Client: A helical phenylalanine sits amid the site on my target, a uracil-DNA glycosylase-like domain-containing protein.

The target is: MYSVTEISRQYQPAKVLLLFVSEAPGGGDKHFYLGNTNLFRTIYLAFSEVFGDFKSVEDFLQFFKGTGCFLEHLTCTPIDKSSVKIRKNQRQGGIEQLAHKIRTYQPRLIMILMKSIEQEVKESIDLSGLSFIEEIAVTCYPAGTESNRLACIRDTRVIISKLASILT

My starting 72-residue minibinder is: MSDSERDEEFREAITILRRLIREERPENGEEFRRDLAALAEFYRRYSSSGELTLSQREALVVIRFVIRKFAQ

Folding the sequences together gives this model.
Amino acid sequence: MYSVTEISRQYQPAKVLLLFVSEAPGGGDKHFYLGNTNLFRTIYLAFSEVFGDFKSVEDFLQFFKGTGCFLEHLTCTPIDKSSVKIRKNQRQGGIEQLAHKIRTYQPRLIMILMKSIEQEVKESIDLSGLSFIEEIAVTCYPAGTESNRLACIRDTRVIISKLASILT
Amino acid sequence: MSDSERDEEFREAITILRRLIREERPENGEEFRRDLAALAEFYRRYSSSGELTLSQREALVVIRFVIRKFAQ
């Protein structure tokens, strides 16, 4: 089964500097790189607070790529939210594939976009054999409460500001 | 210089930044070099300023990144 969508490939930077990691790809016709997810709208807002509004989804995604940002998922397939046990198993089942991607990308910064996947993503980082990383940050998934959304925006702006420090 | 004048200069710099970061290649190199030079001059002017807003400081960080990416 394929874990990679065609749409995200055109937005992968040549050198991934900041890797965002979310839990799972969207179900159906929902995907971050289609610009139609709650996560996309939140990340978009964080960038737009610094740089002003973008003219389109495409305009933002090219800017996101141009700064060395990319987004991946812990799991290869959409999450089954009907069972806590199945969801936890899906998360654990994604650790090896994410580790392979992290090893391939060699990111300098990682933002974990949900506190509940922090342990699995950190296991992926360890398995990847990545010898150096500037920072691993964790934020709330931007759903449920306004506080979660605001924290995600704030933490995203903070890690964006660290990009220059890794280019010296 | 007033706060409103500084805000306008930042908007202009961000416009230049967004042209450069989109990876659209100018058909001649002169526009690209002119934009990069303008952004570098802007950075020099504001890089040590103590009167910037948080978002302006954040923008300068990304501006420096872009200048260095293309200064090769």

Consultant: That is target F51, touched by binder helices 1 and 3. Every structure and outcome here is a prediction, with no measurement behind it. Each round makes substitutions in the best binder so far, the reference.

Client: I'm tempted to drop I21L/V61W/F65L/K69H. The original residues touch target F63, S161, L167 and G66, respectively. Would I miss a better binder?

Consultant: No, drop it; predicted binding declines. No reliable pose emerges to show which substitution is responsible.

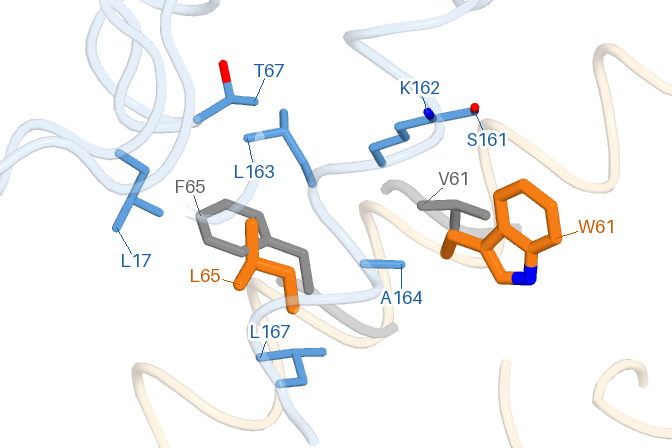
F65L and V61W near target L167 and S161, with old side chains gray, new ones orange and target residues blue. Each close-up shows one of several predicted models, with close polar atoms joined by dashes; the description keeps to bonds found in a majority of the models.

Client: What does I14W/L17M/A59L/F65Y do to affinity? Binder I14 and L17 rest against target F51, A59 grazes it, and F65 meets target L167.

Consultant: It lowers predicted affinity and leaves the placement uncertain. Extra bulk may crowd target F51.

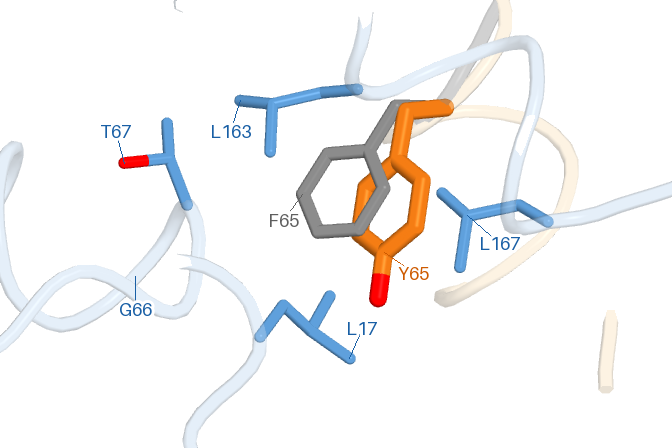
F65Y, overlaid on the reference pose, near target T67 and L167.

Client: Say what I21V/R22S does to the interaction. Binder I21 touches target F63 and G66; R22 forms a salt bridge with target D59.

Consultant: It tightens the modelled interaction and becomes the reference. V21 keeps both contacts, while S22 touches target Q62 and hydrogen-bonds to target F63's backbone. Smaller side chains may fit better here, though neither substitution is tested alone.

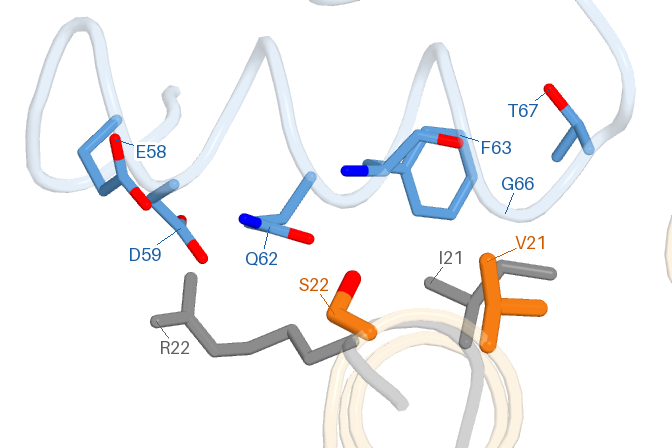
I21V and R22S near target D59, Q62, F63 and G66.

Client: Would L17I/R18Y/V21A/R68E compromise the hold? Binder L17, R18 and V21 share target F63, and R68 touches target L167.

Consultant: Yes, severely, in the prediction. No dependable pose remains, but tyrosine probably cannot reproduce R18's hydrogen bonds to the target backbone at F51, G52 and D53.

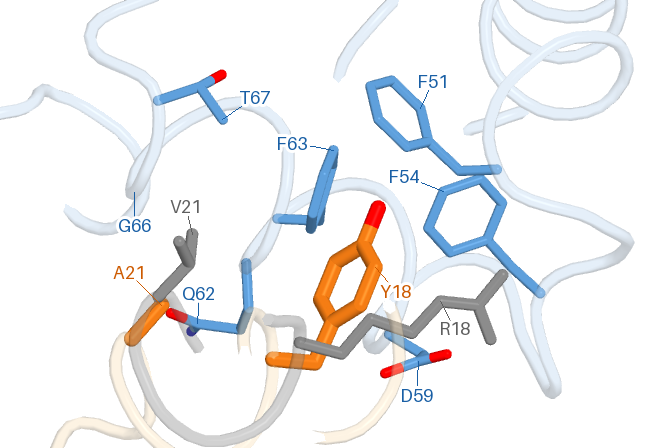
R18Y and V21A, overlaid on the reference pose, near target F51 and F63.

Client: Does L54E/S55V/A59R/V62A reduce affinity? Binder L54 and S55 graze target R157, A59 grazes target V50, and V62 contacts target F51.

Consultant: No, predicted affinity increases, and all four carry forward. R59 lies against target V50 and hydrogen-bonds to its backbone, A62 still meets target F51, and E54 and V55 make little contact. Binder R18 gains a salt bridge to target D59, while S22 and E58 lose some packing. The new polar bonds may outweigh those losses.

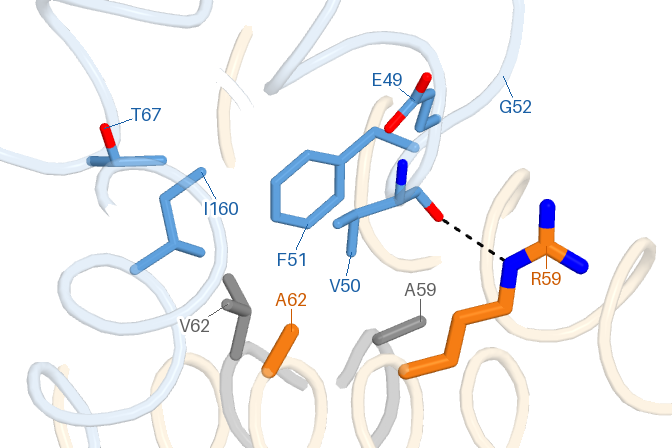
A59R and V62A near target V50 and F51.

Client: Binder I14 and R18 touch target F51, V21 touches target F63, and E58 pairs with target R157. Claim: I14A/R18K/V21A/E58D binds about as well as the reference. True or false?

Consultant: False; predicted binding is far worse. The binder sits differently, with A14 on target L167, K18 on target A164 and S165, A21 on target F51, and D58 on target G66. Trimming several contacts together may undermine the original arrangement.

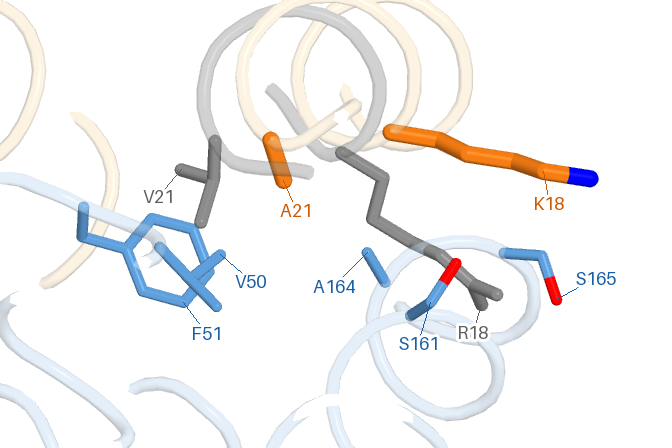
R18K and V21A near target F51, A164 and S165, with the old binder overlaid on the new pose.

Client: Would dropping L17Y/R18K/F65D/Q72H cost me a better binder? Binder L17 and R18 contact target F51, F65 contacts target L163, and Q72 has no steady partner.

Consultant: No; computed binding falls sharply, without a settled pose. Aspartate probably suits the leucine-rich patch around binder F65 poorly.

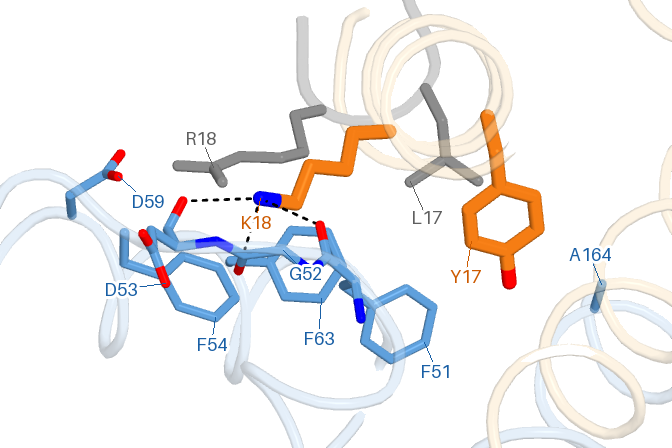
R18K and L17Y near target F51, D59 and F63.

Client: What does R18N/V21L/R59L/R68S do to affinity? All three arginines hydrogen-bond to the target backbone, and V21 touches target F63.

Consultant: It greatly lowers expected affinity. The pose is unresolved, but the shorter replacements plausibly cannot reach the backbone oxygens that the arginines do.

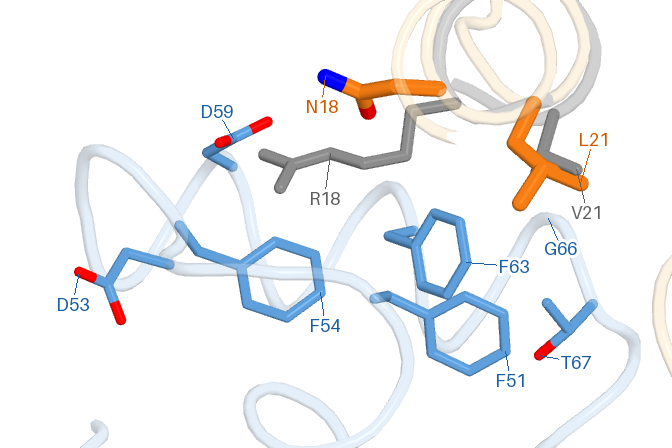
R18N and V21L, overlaid on the reference pose, near target D53 and F63.

Client: Tell me what V21A/R59L/F65Y/R68K does to the interaction. Binder V21 meets target F63, R59 meets target V50, and F65 and R68 share target L167.

Consultant: It loosens the modelled interaction considerably, leaving no trustworthy pose. Even the conservative swaps could matter: tyrosine brings a hydroxyl to a greasy patch, and lysine offers fewer hydrogen bonds than arginine.

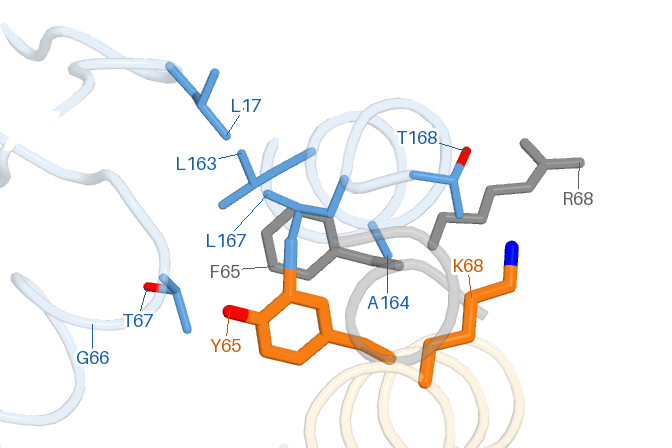
F65Y and R68K near target L163, A164 and L167.

Client: Is R18K/E58K/F65H/K69R likely to compromise the hold? Binder R18 and E58 pair with target D59 and R157; F65 contacts target L167, which K69 grazes.

Consultant: Yes, the predicted hold is much weaker, with no clear placement. Repulsion between K58 and target R157 may contribute.

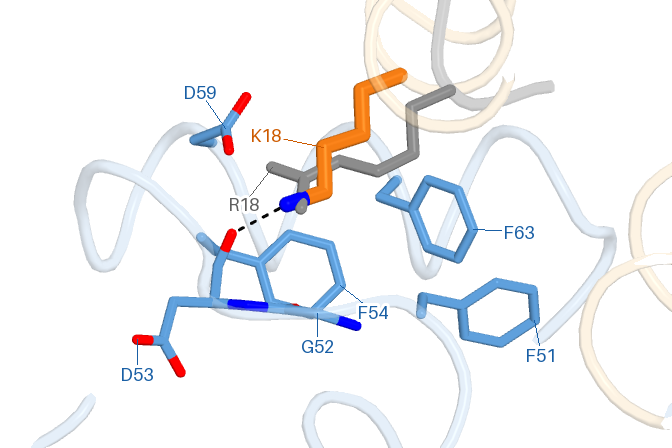
R18K near target F51, D53 and D59.

Client: Does S4A/Y43E/V61A/F65E reduce affinity? Binder S4 and Y43 lack steady target contacts, V61 touches target S161, and F65 lies among the target's leucines.

Consultant: Yes, computed affinity drops steeply. No pose is convincing, but burying a charge at position 65 would probably be costly.

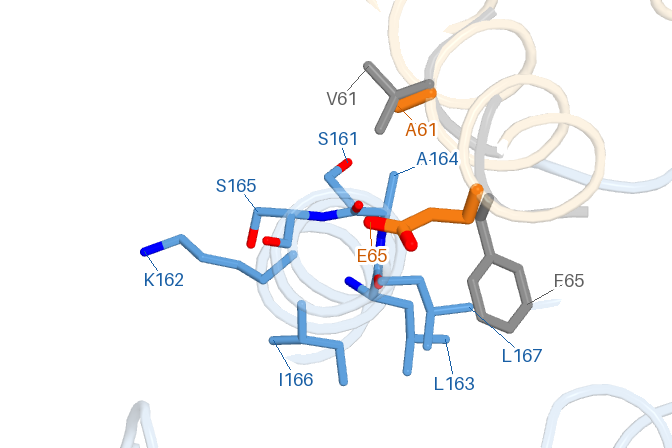
F65E and V61A, overlaid on the reference pose, near target S161 and L167.

Client: Binder R18 and R59 bond to the target backbone from V50 to D53. True or false: R18D/R59N and the reference bind about equally?

Consultant: False; it is predicted to bind far worse, with no secure pose. At least one arginine seems important, and D18 could repel target D59.

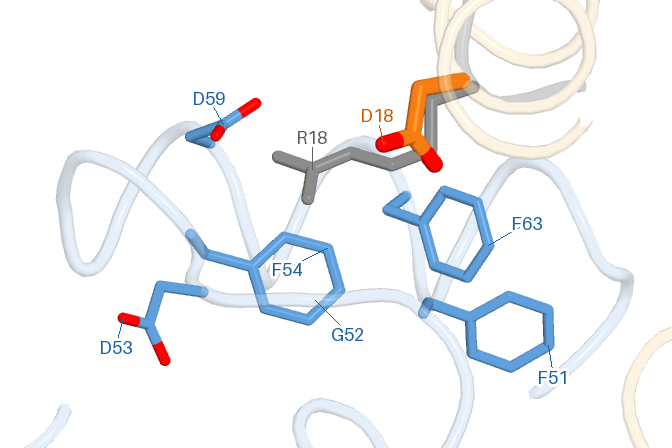
R18D, overlaid on the reference pose, near target D53 and D59.

Client: I might drop E58L/F65L, which replaces the partners of target R157 and the leucine patch. Would I miss an improvement?

Consultant: No; predicted binding declines heavily, and the pose is uncertain. L58 cannot form the salt bridge, and L65 may cover the patch less fully than a ring.

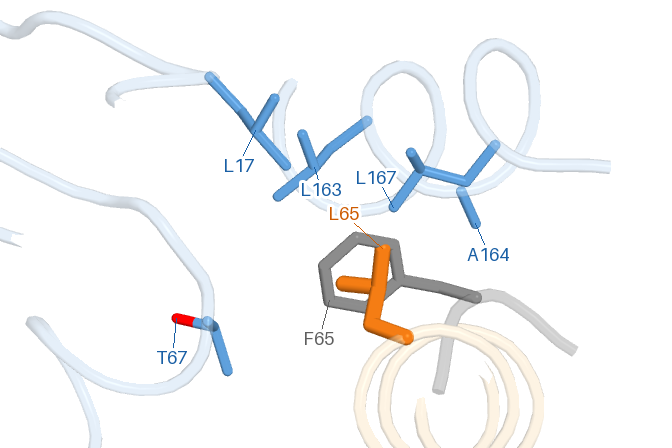
F65L near target L17, L163 and L167.

Client: How does I14L/L17I/R64K/F65M affect affinity? Binder I14 and L17 touch target F51; F65 contacts target A164, which R64 grazes.

Consultant: Modelled affinity is much lower. Without a credible pose, I can only infer that shape matters, since charge and hydrophobic character are largely preserved.

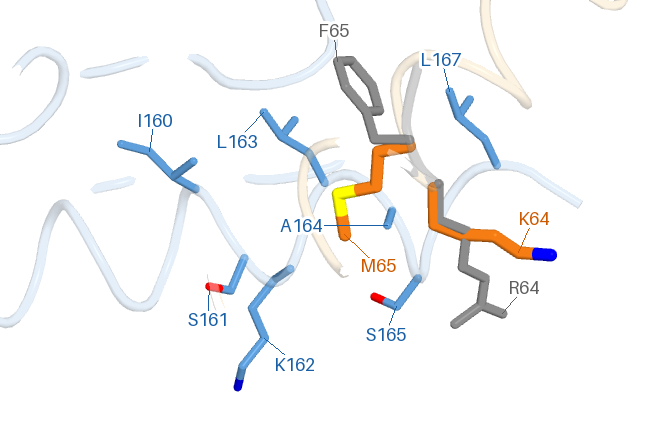
F65M and R64K, overlaid on the reference pose, near target A164 and L167.

Client: Say what T15P does to the interaction. Binder T15 has no steady target contact.

Consultant: It greatly loosens the predicted interaction, and no firm pose appears. Proline lacks a backbone amide hydrogen and probably distorts helix 1, which carries binder I14, L17 and R18.

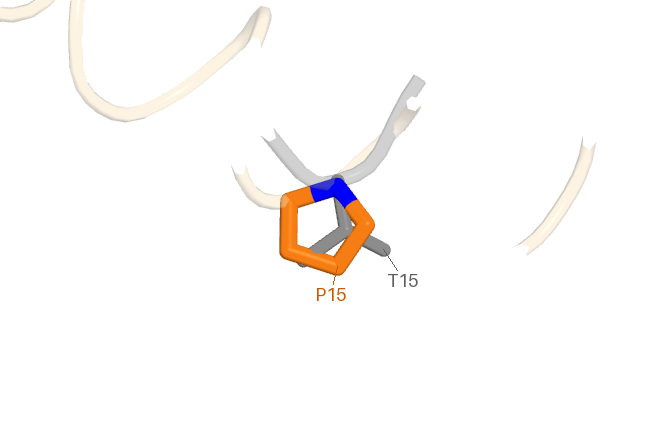
T15P, overlaid on the reference pose, with no target residue near enough to draw.

Client: Would T15R/E58D/R68K/K69R compromise the hold? Binder T15 lacks a partner, E58 pairs with target R157, R68 bonds to the backbone of target A164 and L167, and K69 grazes target G66.

Consultant: Yes, the expected hold is far weaker. R15 stays unengaged, D58 keeps the salt bridge, and R69 bonds to target G66's backbone. K68 touches target L167 and T168 but loses the backbone bonds, which may explain part of the decline.

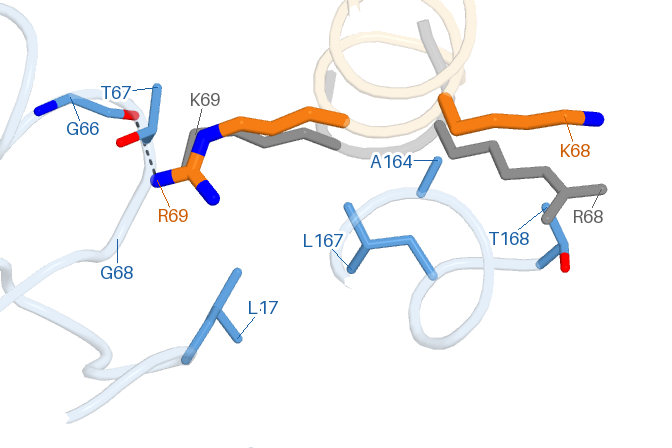
R68K and K69R near target G66, A164, L167 and T168.

Client: Does V61E reduce affinity? Binder V61 rests against target S161.

Consultant: No, predicted affinity rises greatly, making this the reference. E61 only brushes target S161 and A164, so the contacts don't explain the gain. Glutamate may favor the helix more than branched valine does.

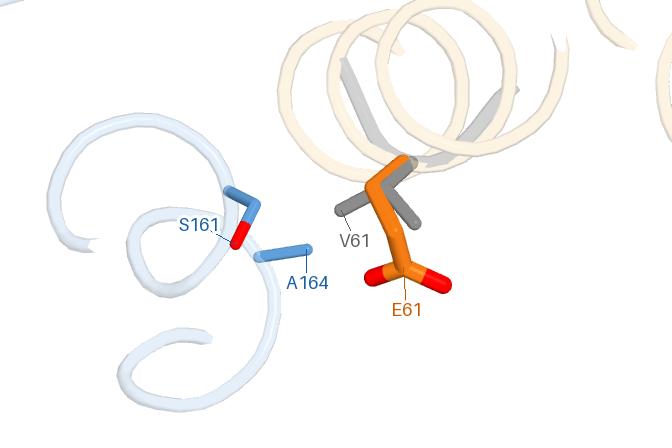
V61E near target S161 and A164.

Client: Binder L17, R18 and V21 contact target F63, and R59 bonds to target V50. Claim: L17F/R18V/V21M/R59E matches the reference. True or false?

Consultant: False; computed binding is far worse, with the placement unresolved. Neither V18 nor E59 can donate arginine's side-chain hydrogen bonds, a plausible cause.

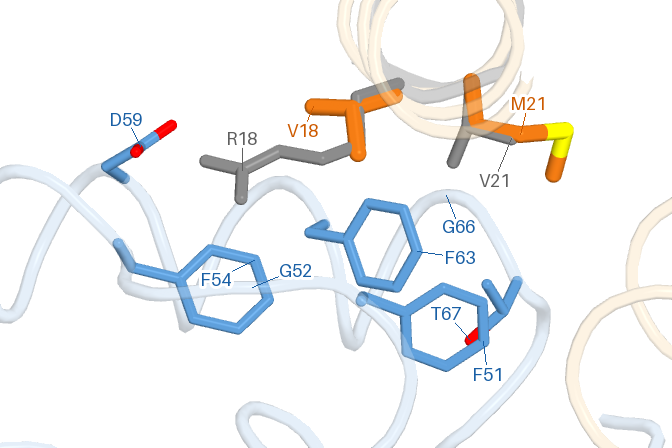
R18V and V21M, overlaid on the reference pose, near target F51 and F63.

Client: Can I drop R18A/E54V/E61Q/R68F without missing a better binder? Both arginines bond to the target backbone, while E54 and E61 graze target R157 and S161.

Consultant: Yes, drop it; predicted binding falls sharply. There is no reliable pose, perhaps because both helices lose a backbone anchor.

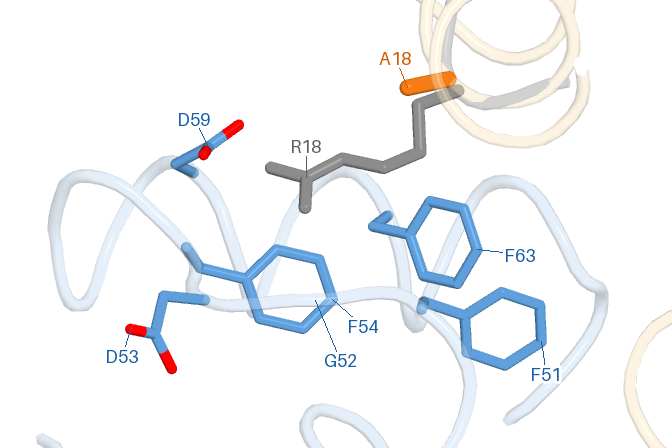
R18A, overlaid on the reference pose, near target F51, G52 and D53.

Client: Which design comes out best overall?

Consultant: The one carrying I21V/R22S/L54E/S55V/A59R/V61E/V62A. It has a confidently modelled interface and is predicted to bind far better than the start.

Its sequence is: MSDSERDEEFREAITILRRLVSEERPENGEEFRRDLAALAEFYRRYSSSGELTEVQRERLEAIRFVIRKFAQ

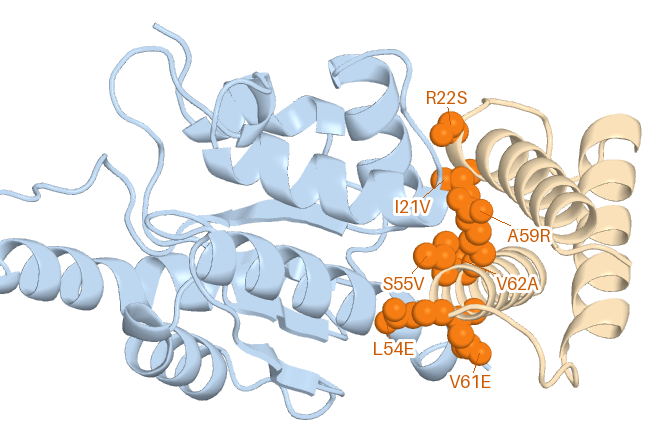
The final complex, with the target pale blue, the binder pale orange and side chains that differ from the start as orange spheres.

Client: So what does this target want from a binder?

Consultant: The predictions favor two hydrophobic patches bordered by polar bonds. Binder I14, L17, V21 and A62 cover target F51 and F63 with aliphatic side chains, while the ring of F65 covers target L17, L163 and L167. Around them, binder arginines 18, 59 and 68 reach the target backbone, as does K69, and R18 and E58 pair with target D59 and R157. Glutamate is favored over valine at binder position 61, the only gain traced to a single substitution.

The predictions disfavor proline at binder position 15, and every variant replacing binder L17, R18, F65 or R68 fares worse, even with similar side chains. Those replacements always come with other substitutions, so their individual costs remain uncertain.